# Fitting a minibinder to a greasy, charged helical surface

A site that mixes exposed hydrocarbon with charged and polar side chains poses a chemical problem: a binder must cover the greasy parts without stripping water from polar groups it cannot pair. Here the site lies on a chondroitin proteoglycan 4 domain-containing protein from Rhabditida, and the binder has 92 residues. All structures and binding outcomes are computed predictions, with no measurements behind them.

Target sequence: MVRQCGCGEVEGCLGGAHAGFLQCADQCQNHVAAMGASYPALRQCMVQKEAAIGAVANCQKGRLANSCSRGGGGMVQKRYPETLKLAAFTEVNQILQRSGIQAEAKAFISVGKKFATCVMKCMDRGSAGACFKKLGCGLDLPPDSVLVQSTKQCAISSGFNTAGVRQLCNCVAGSGVRNLAPLCNRIVIS

Starting binder: SEEDELTIEMKVDFFEMVVLGSDRSKDELIDILEQAVYLSMEISGIPSSEIIEAYYKLRSFAKENGLSLEAVKKILKKFYRAVLEELVELQQ

Backbone model:
């Protein structure tokens, strides 16, 4: 259990967060060659999705507006962003199974692992979550399974539907990850 | 089966990426492992007491033997395999 963060503390932590995914991807670009990709081309794919990613974050922020304390907040369960990430990856795995591309996607995930790990570590250092940890407080959050479904709904409404994810897949394939090309039209987001 | 093993390996790969992408103490990593395993049982809808017993044995093993990433990966593989084997038995 930890104390619930005050809403003013949350605003302060959000305003102080400075690491974006593009900035972290730039720092981690030396891992992209192992994926077979040109980093400039791969980066352009991420630039094209930056506004959509921001829209997902804003959508979820709105759904969690009551997670902070406005006064008289008590204790909340200590929560880890890591379990939300694992729940999200479980959903990703189910999407791949339903799309019939799990074996092919495994090969892509294996070559991308070092890049993904580097980016996640970089983003963790500059995150609002790192700020909450320093304050010793937490948010009153629903279970991870609920958060994942909420995030998925925000992602779909922000353009990460079947067409949007296929477009991103084709962009990444074009950056040099050619093994993705035959998979992209098999992805189904539901 | 080969698809079942692939699912297990992907779950372990995702856990590895999350753990290496975080800056947590060993006690926090044990807590994260416990919550991740519980989440897996909740999402899958597996109610079996045998699965819960396998989880507690796995957690005890992790505490006794320390928590290197390699040891955690081996423990997670054994757990996810036990979950999938129970699902096959329930369907028969």
């Amino acid at each position: 259990m930890v104390r619930q963060c005050g809403c003013g503390e949350v605003e302060g932590c959000l305003g102080g967060a400075h690491a974006g995914f593009l900035q972290c991807a730039d720092q981690c670009q030396n891992h992209v060659a192992a994926m077979g990709a040109s980093y400039p081309a791969l980066r352009q794919c991420m630039v094209q999705k930056e506004a959509a990613i921001g829209a997902v974050a804003n959508c979820q922020k709105g759904r969690l507006a009551n997670s902070c304390s406005r006064g008289g907040g008590g204790m909340v369960q200590k929560r880890y962003p890591e379990t939300l990430k694992l729940a999200a990856f479980t959903e990703v795995n189910q999407i791949l199974q339903r799309s019939g591309i799990q074996a092919e996607a495994k090969a892509f995930i294996s070559v991308g692992k070092k890049f993904a790990t580097c980016v996640m570590k970089c983003m963790d250092r500059g995150s609002a979550g790192a700020c909450f940890k320093k304050l010793g407080c937490g948010l009153d959050l629903p279970p991870d399974s609920v958060l994942v479904q909420s995030t998925k709904q925000c992602a779909i409404s922000s353009g990460f539907n079947t067409a949007g994810v296929r477009q991103l897949c084709n962009c990444v394939a074009g950056s040099g990850v050619r093994n993705l090309a035959p998979l992209c039209n098999r992805i189904v987001i539901s | 089966s080969e698809e079942d093993e692939l699912t297990i390996e992907m779950k372990v790969d995702f856990f590895e990426m999350v753990v290496l992408g975080s800056d947590r103490s060993k006690d926090e990593l044990i807590d994260i492992l416990e919550q991740a395993v519980y989440l897996s049982m909740e999402i899958s809808g597996i109610p079996s007491s045998e699965i819960i017993e396998a989880y507690y044995k796995l957690r005890s093993f992790a505490k006794e033997n320390g928590l290197s990433l390699e040891a955690v990966k081996k423990i997670l593989k054994k757990f996810y395999r036990a979950v999938l084997e129970e699902l096959v038995e329930l369907q028969q």

Binder helix 1 runs past target L86, F89, Q102 and K106, while helix 2 lies against target Y80, A87 and T90. Each variant mutates the best binder so far, called the reference, and only improvements are carried forward.

## 1. E42D

Binder E42, in helix 2, grazes target S145. With E42D, binding is expected to stay level with the reference. The shorter acid hydrogen-bonds to S145, which suggests that either length suits this spot.

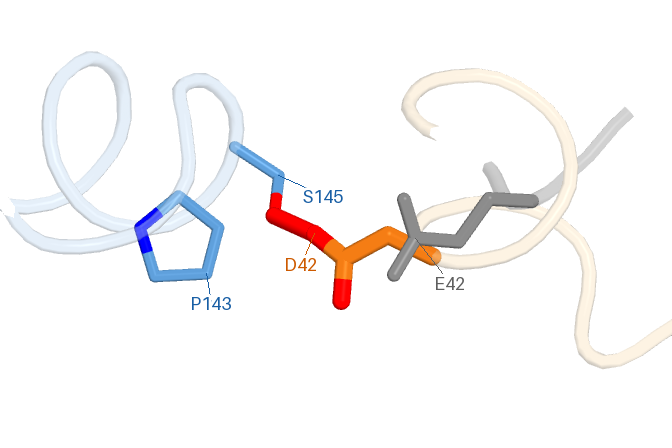
E42D beside target P143 and S145, with the old side chain gray, the new one orange and target residues blue. The close-ups each come from a single predicted structure, whose polar contacts are dashed; the description keeps to bonds found in a majority of the models.

## 2. T7S/S44A

Binder T7, in helix 1, hydrogen-bonds to target Q97 and Q102; S44, in helix 2, has no lasting contact. If T7S/S44A is made, the binder is predicted to bind about equally well. S7 bonds to target N93 instead, plausibly an even trade between amide partners.

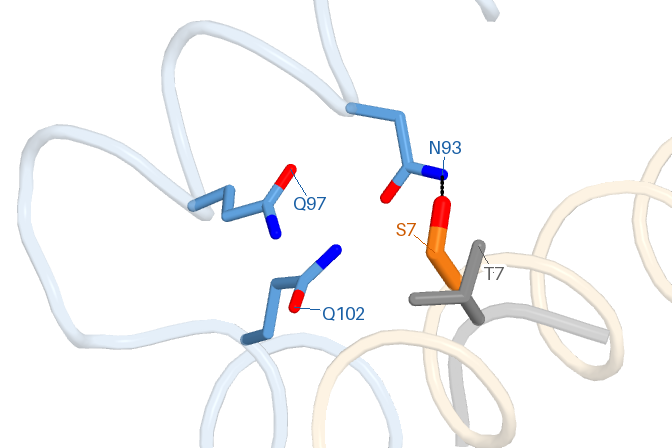
T7S with target N93, Q97 and Q102.

## 3. F14V/D31Y

Binder F14, in helix 1, rests against target F89 and I109; D31, in helix 2, touches and hydrogen-bonds to target Y80. I'd call F14V/D31Y a predicted loser for binding. V14 retains only F89, and Y31 touches Y80 without the bond. Either loss could matter.

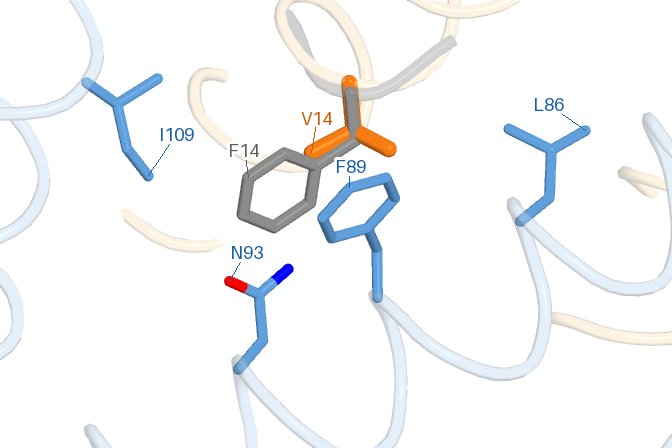
F14V with target L86, F89, N93 and I109.

## 4. L20R

Binder L20, late in helix 1, leans on target T117. Swap in L20R and the modelled binding ends up stronger, making this the reference. R20 only brushes target T117 and K121, which explains little. Shifts elsewhere may help: binder M10 gains target F89, and binder F14 trades target I109 for K85 and L86, although binder D13 loses its salt bridges.

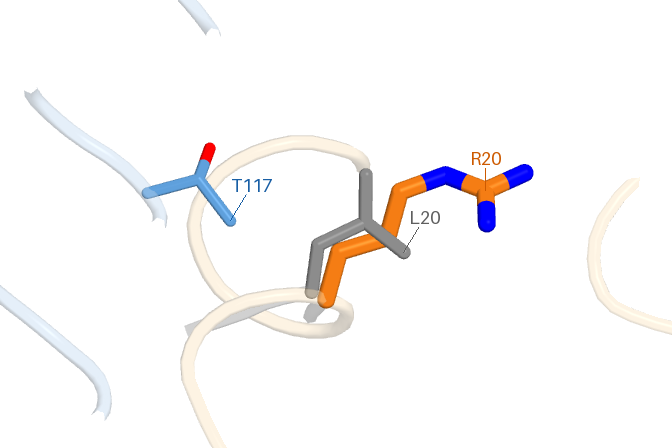
L20R beside target T117.

## 5. F15V/S22Y

Binder F15, in helix 1, contacts target L86; S22, in the following loop, hydrogen-bonds to target E82. With F15V/S22Y, binding is expected to fall sharply. V15 keeps L86, while Y22 meets target P81, E82 and D124 and bonds to K85 and D124. These additions may not repay a smaller hydrophobic side chain at 15 or a crowded loop.

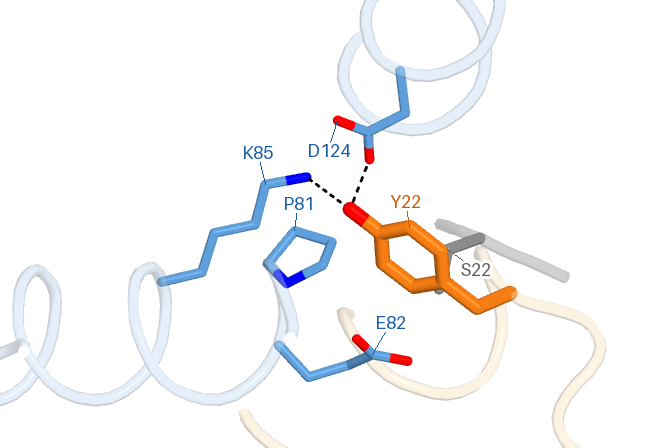
S22Y with target P81, E82, K85 and D124.

## 6. D13Y/R20S

In binder helix 1, D13 skims target K106, and R20 skims target T117 and K121. If D13Y/R20S is made, the binder is predicted to bind worse. Y13 lies against target I109, S110 and K113, bonding to the backbone of the first two, while S20 stays marginal. Binder M10 loses target F89, so disturbed packing may contribute.

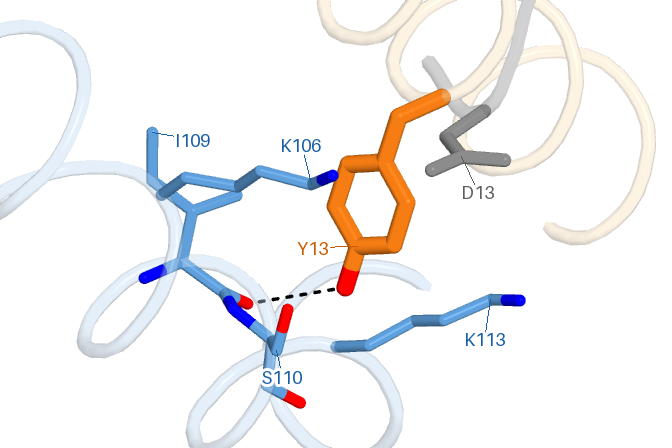
D13Y with target K106, I109, S110 and K113.

## 7. E9D/R24I

Binder E9, in helix 1, forms a salt bridge with target K106. Binder loop residue R24 touches target Y80 and pairs with E82, but sits near the like-charged K133. I'd call E9D/R24I neutral for predicted binding. D9 barely reaches K106, and I24 barely reaches E82. Renewed salt bridges from binder D13 to target K106 and K113 may compensate, as may relief of the repulsion.

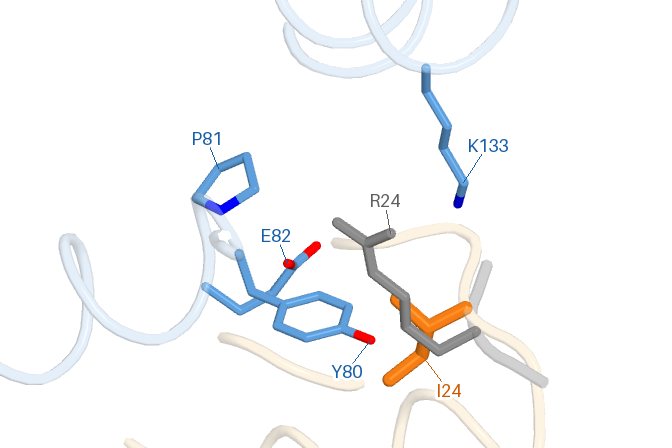
R24I with target Y80, P81, E82 and K133.

## 8. K26P/P47K

Neither binder K26, in helix 2, nor P47, in a loop, steadily contacts the target. Swap in K26P/P47K and predicted binding strengthens, so both join L20R in the reference. The new residues also lack steady contacts, leaving the gain largely unexplained. An effect on the binder's own shape is possible.

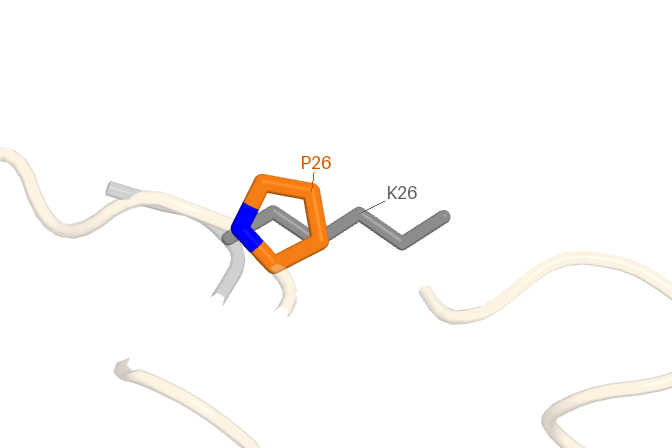
K26P, with no target residue near enough to draw.

## 9. E42V

Binder E42 now touches target P143 and hydrogen-bonds to S145. With E42V, binding is expected to drop far below the reference. V42 has no lasting contact, and nearby binder L39 and I43 lose target L86 and T90, respectively. Given that aspartate is tolerated, the likely problem is that valine's side chain cannot accept a hydrogen bond.

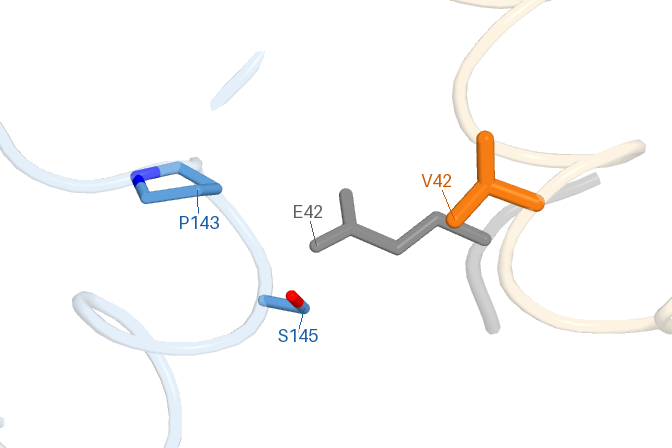
E42V beside target P143 and S145.

## 10. L6Q/K11A

In binder helix 1, L6 nestles against target Q102, A103 and K106, while K11 grazes target L86, F89 and T90. If L6Q/K11A is made, the binder is predicted to bind worse. Both new residues make only glancing contact, and binder E9 loses its salt bridge. Lost leucine packing is a plausible cause, though it is not isolated.

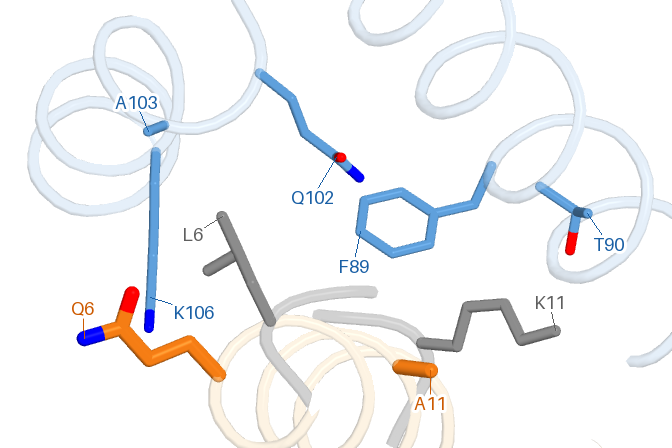
L6Q/K11A with target F89, T90, Q102, A103 and K106.

## 11. F14V/E28N

Binder F14 now covers target K85, L86 and F89; E28, in helix 2, pairs with target K78 and touches Y80. I'd call F14V/E28N a heavy loser in predicted binding. V14 keeps only F89, and uncharged N28 merely brushes target K133. Losing hydrophobic cover and a salt bridge probably compounds the cost.

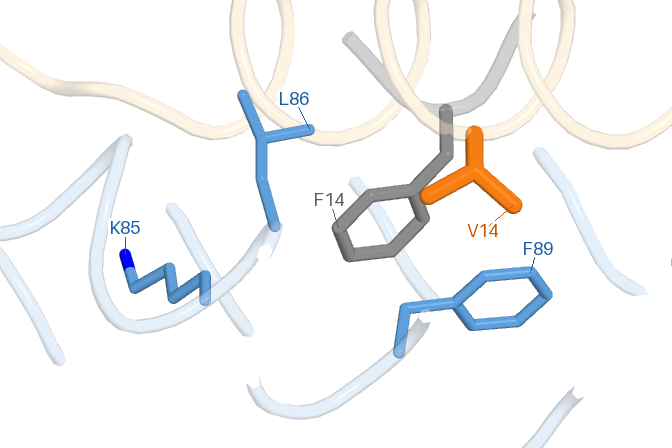
F14V with target K85, L86 and F89.

## 12. F14V/E42D

Binder F14 again starts against target K85, L86 and F89, and binder E42 against target P143 and S145. Swap in F14V/E42D and modelled binding ends up weaker. D42 preserves the S145 bond, whereas V14 reaches only F89. Since E42D alone is neutral in the starting binder, the missing ring is the likelier cause.

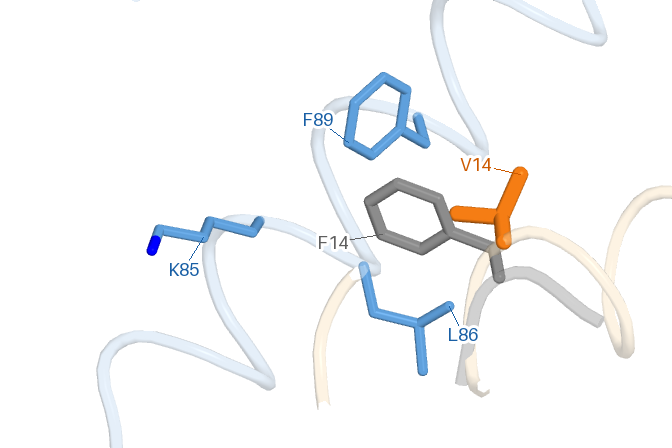
F14V facing target K85, L86 and F89.

## 13. M10Q/F14Y

In binder helix 1, M10 touches target F89, Q102 and K106, beside F14 on target K85, L86 and F89. With M10Q/F14Y, binding is expected to decrease. Both retain F89, but Q10 bonds to Q102 and loses K106, while Y14 trades K85 and L86 for target I109. Added polarity at either position may suit this greasy patch poorly.

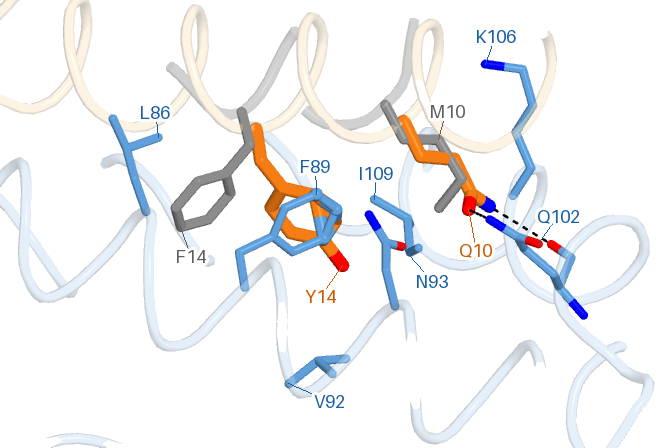
M10Q/F14Y with target residues including L86, F89, Q102, K106 and I109.

## 14. T7H/Q35F

Binder T7 bonds to target Q97 and Q102; Q35, in helix 2, bonds to the target K78 backbone and touches Y80 and T83. If T7H/Q35F is made, the binder is predicted to bind worse. H7 rests on target N93 and Q102, and F35 on target T83, L86, A87 and D144. The new packing apparently fails to replace the hydrogen bonds.

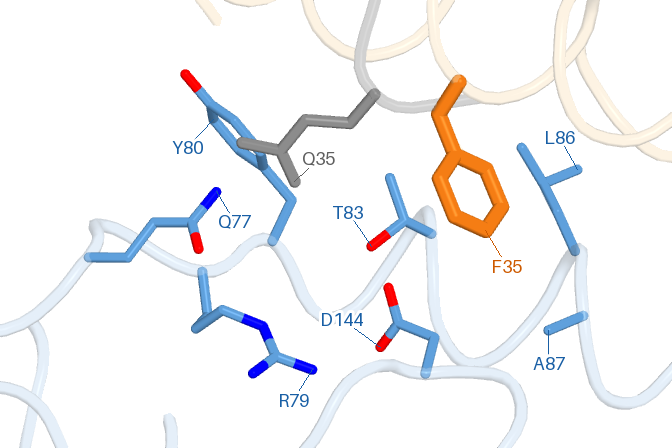
Q35F with target residues including Y80, T83, L86, A87 and D144.

## 15. I43A/Y80F

Binder I43, in helix 2, sits against target T90; the binder's own Y80, in helix 4, grazes target L86. I'd call I43A/Y80F a predicted loser by a wide margin. F80 settles on L86, but A43 leaves T90 and only skims target S145, to which binder E42 no longer bonds. Lost bulk at 43 could loosen this edge, though Y80F may contribute.

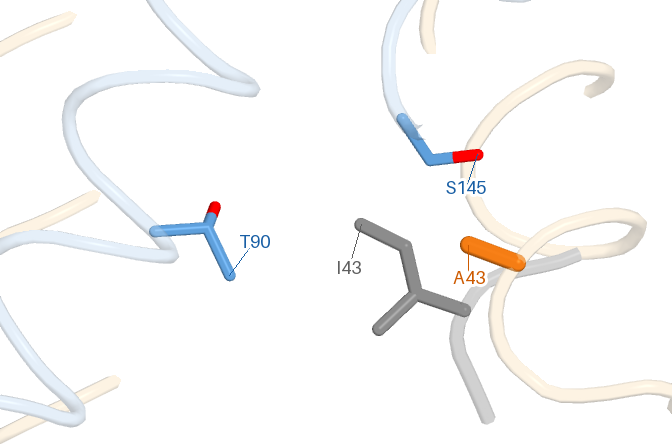
I43A beside target T90 and S145.

## 16. R20L/R24Y

Binder R20 now has no steady contact, while R24 touches target Y80 and pairs with E82 near K133. Swap in R20L/R24Y and predicted binding strengthens, giving a new reference that undoes L20R. L20 makes no lasting contact; Y24 lies against target Y80 and E82 and hydrogen-bonds to E82. Tyrosine plausibly removes repulsion while keeping contacts that isoleucine gives up, but its effect is not separated from R20L.

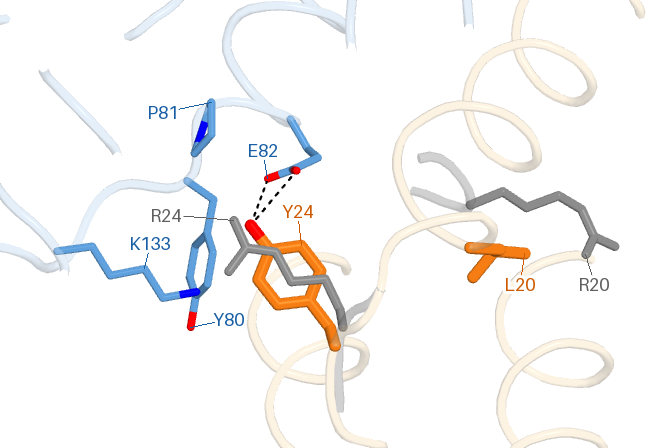
R20L/R24Y with target Y80, P81, E82 and K133.

## 17. E3S/K11M

In binder helix 1, E3 touches target Q97, and K11 touches target T90. With E3S/K11M, binding is expected to decrease greatly. Yet S3 bonds to target Q97 and Q102, and M11 covers target L86, F89 and T90. The contacts do not explain this result.

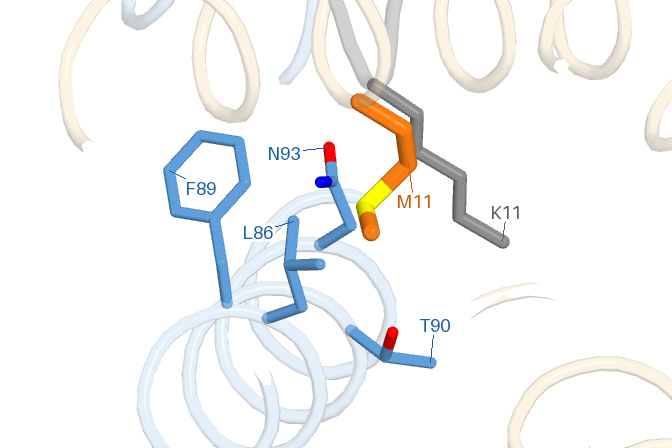
K11M with target L86, F89, T90 and N93.

## What this target wants

The best design is variant 16, which carries R24Y/K26P/P47K and is predicted to bind far better than the start, with a confidently modelled interface.

Final binder: SEEDELTIEMKVDFFEMVVLGSDYSPDELIDILEQAVYLSMEISGIKSSEIIEAYYKLRSFAKENGLSLEAVKKILKKFYRAVLEELVELQQ

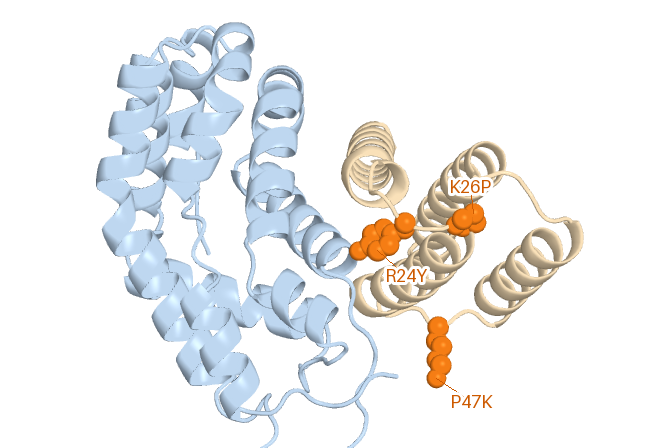
The final complex, with the target pale blue, the binder pale orange and the R24Y/K26P/P47K side chains as orange spheres.

The predictions favor a hydrophobic stripe on binder helix 1: L6 and M10 toward target Q102 and K106, and phenylalanine at 14 over target K85, L86 and F89. On helix 2, binder L39 and I43 extend the cover to target A87 and T90.

Around this center, they favor matched polar groups: a small hydroxyl side chain at binder 7 for the target's amides, binder E28 and Q35 for target K78, and an acid at binder 42 for target S145. An uncharged, hydrogen-bonding ring at binder 24 appears to suit target Y80 and E82. Binder P26 and K47 are favored together despite lacking steady contacts.

Most of these preferences rest on paired mutations and remain tentative. The predictions argue most directly against shrinking binder 14 or replacing the acid at 42 with valine, and they repeatedly caution against assuming that added contacts mean stronger binding.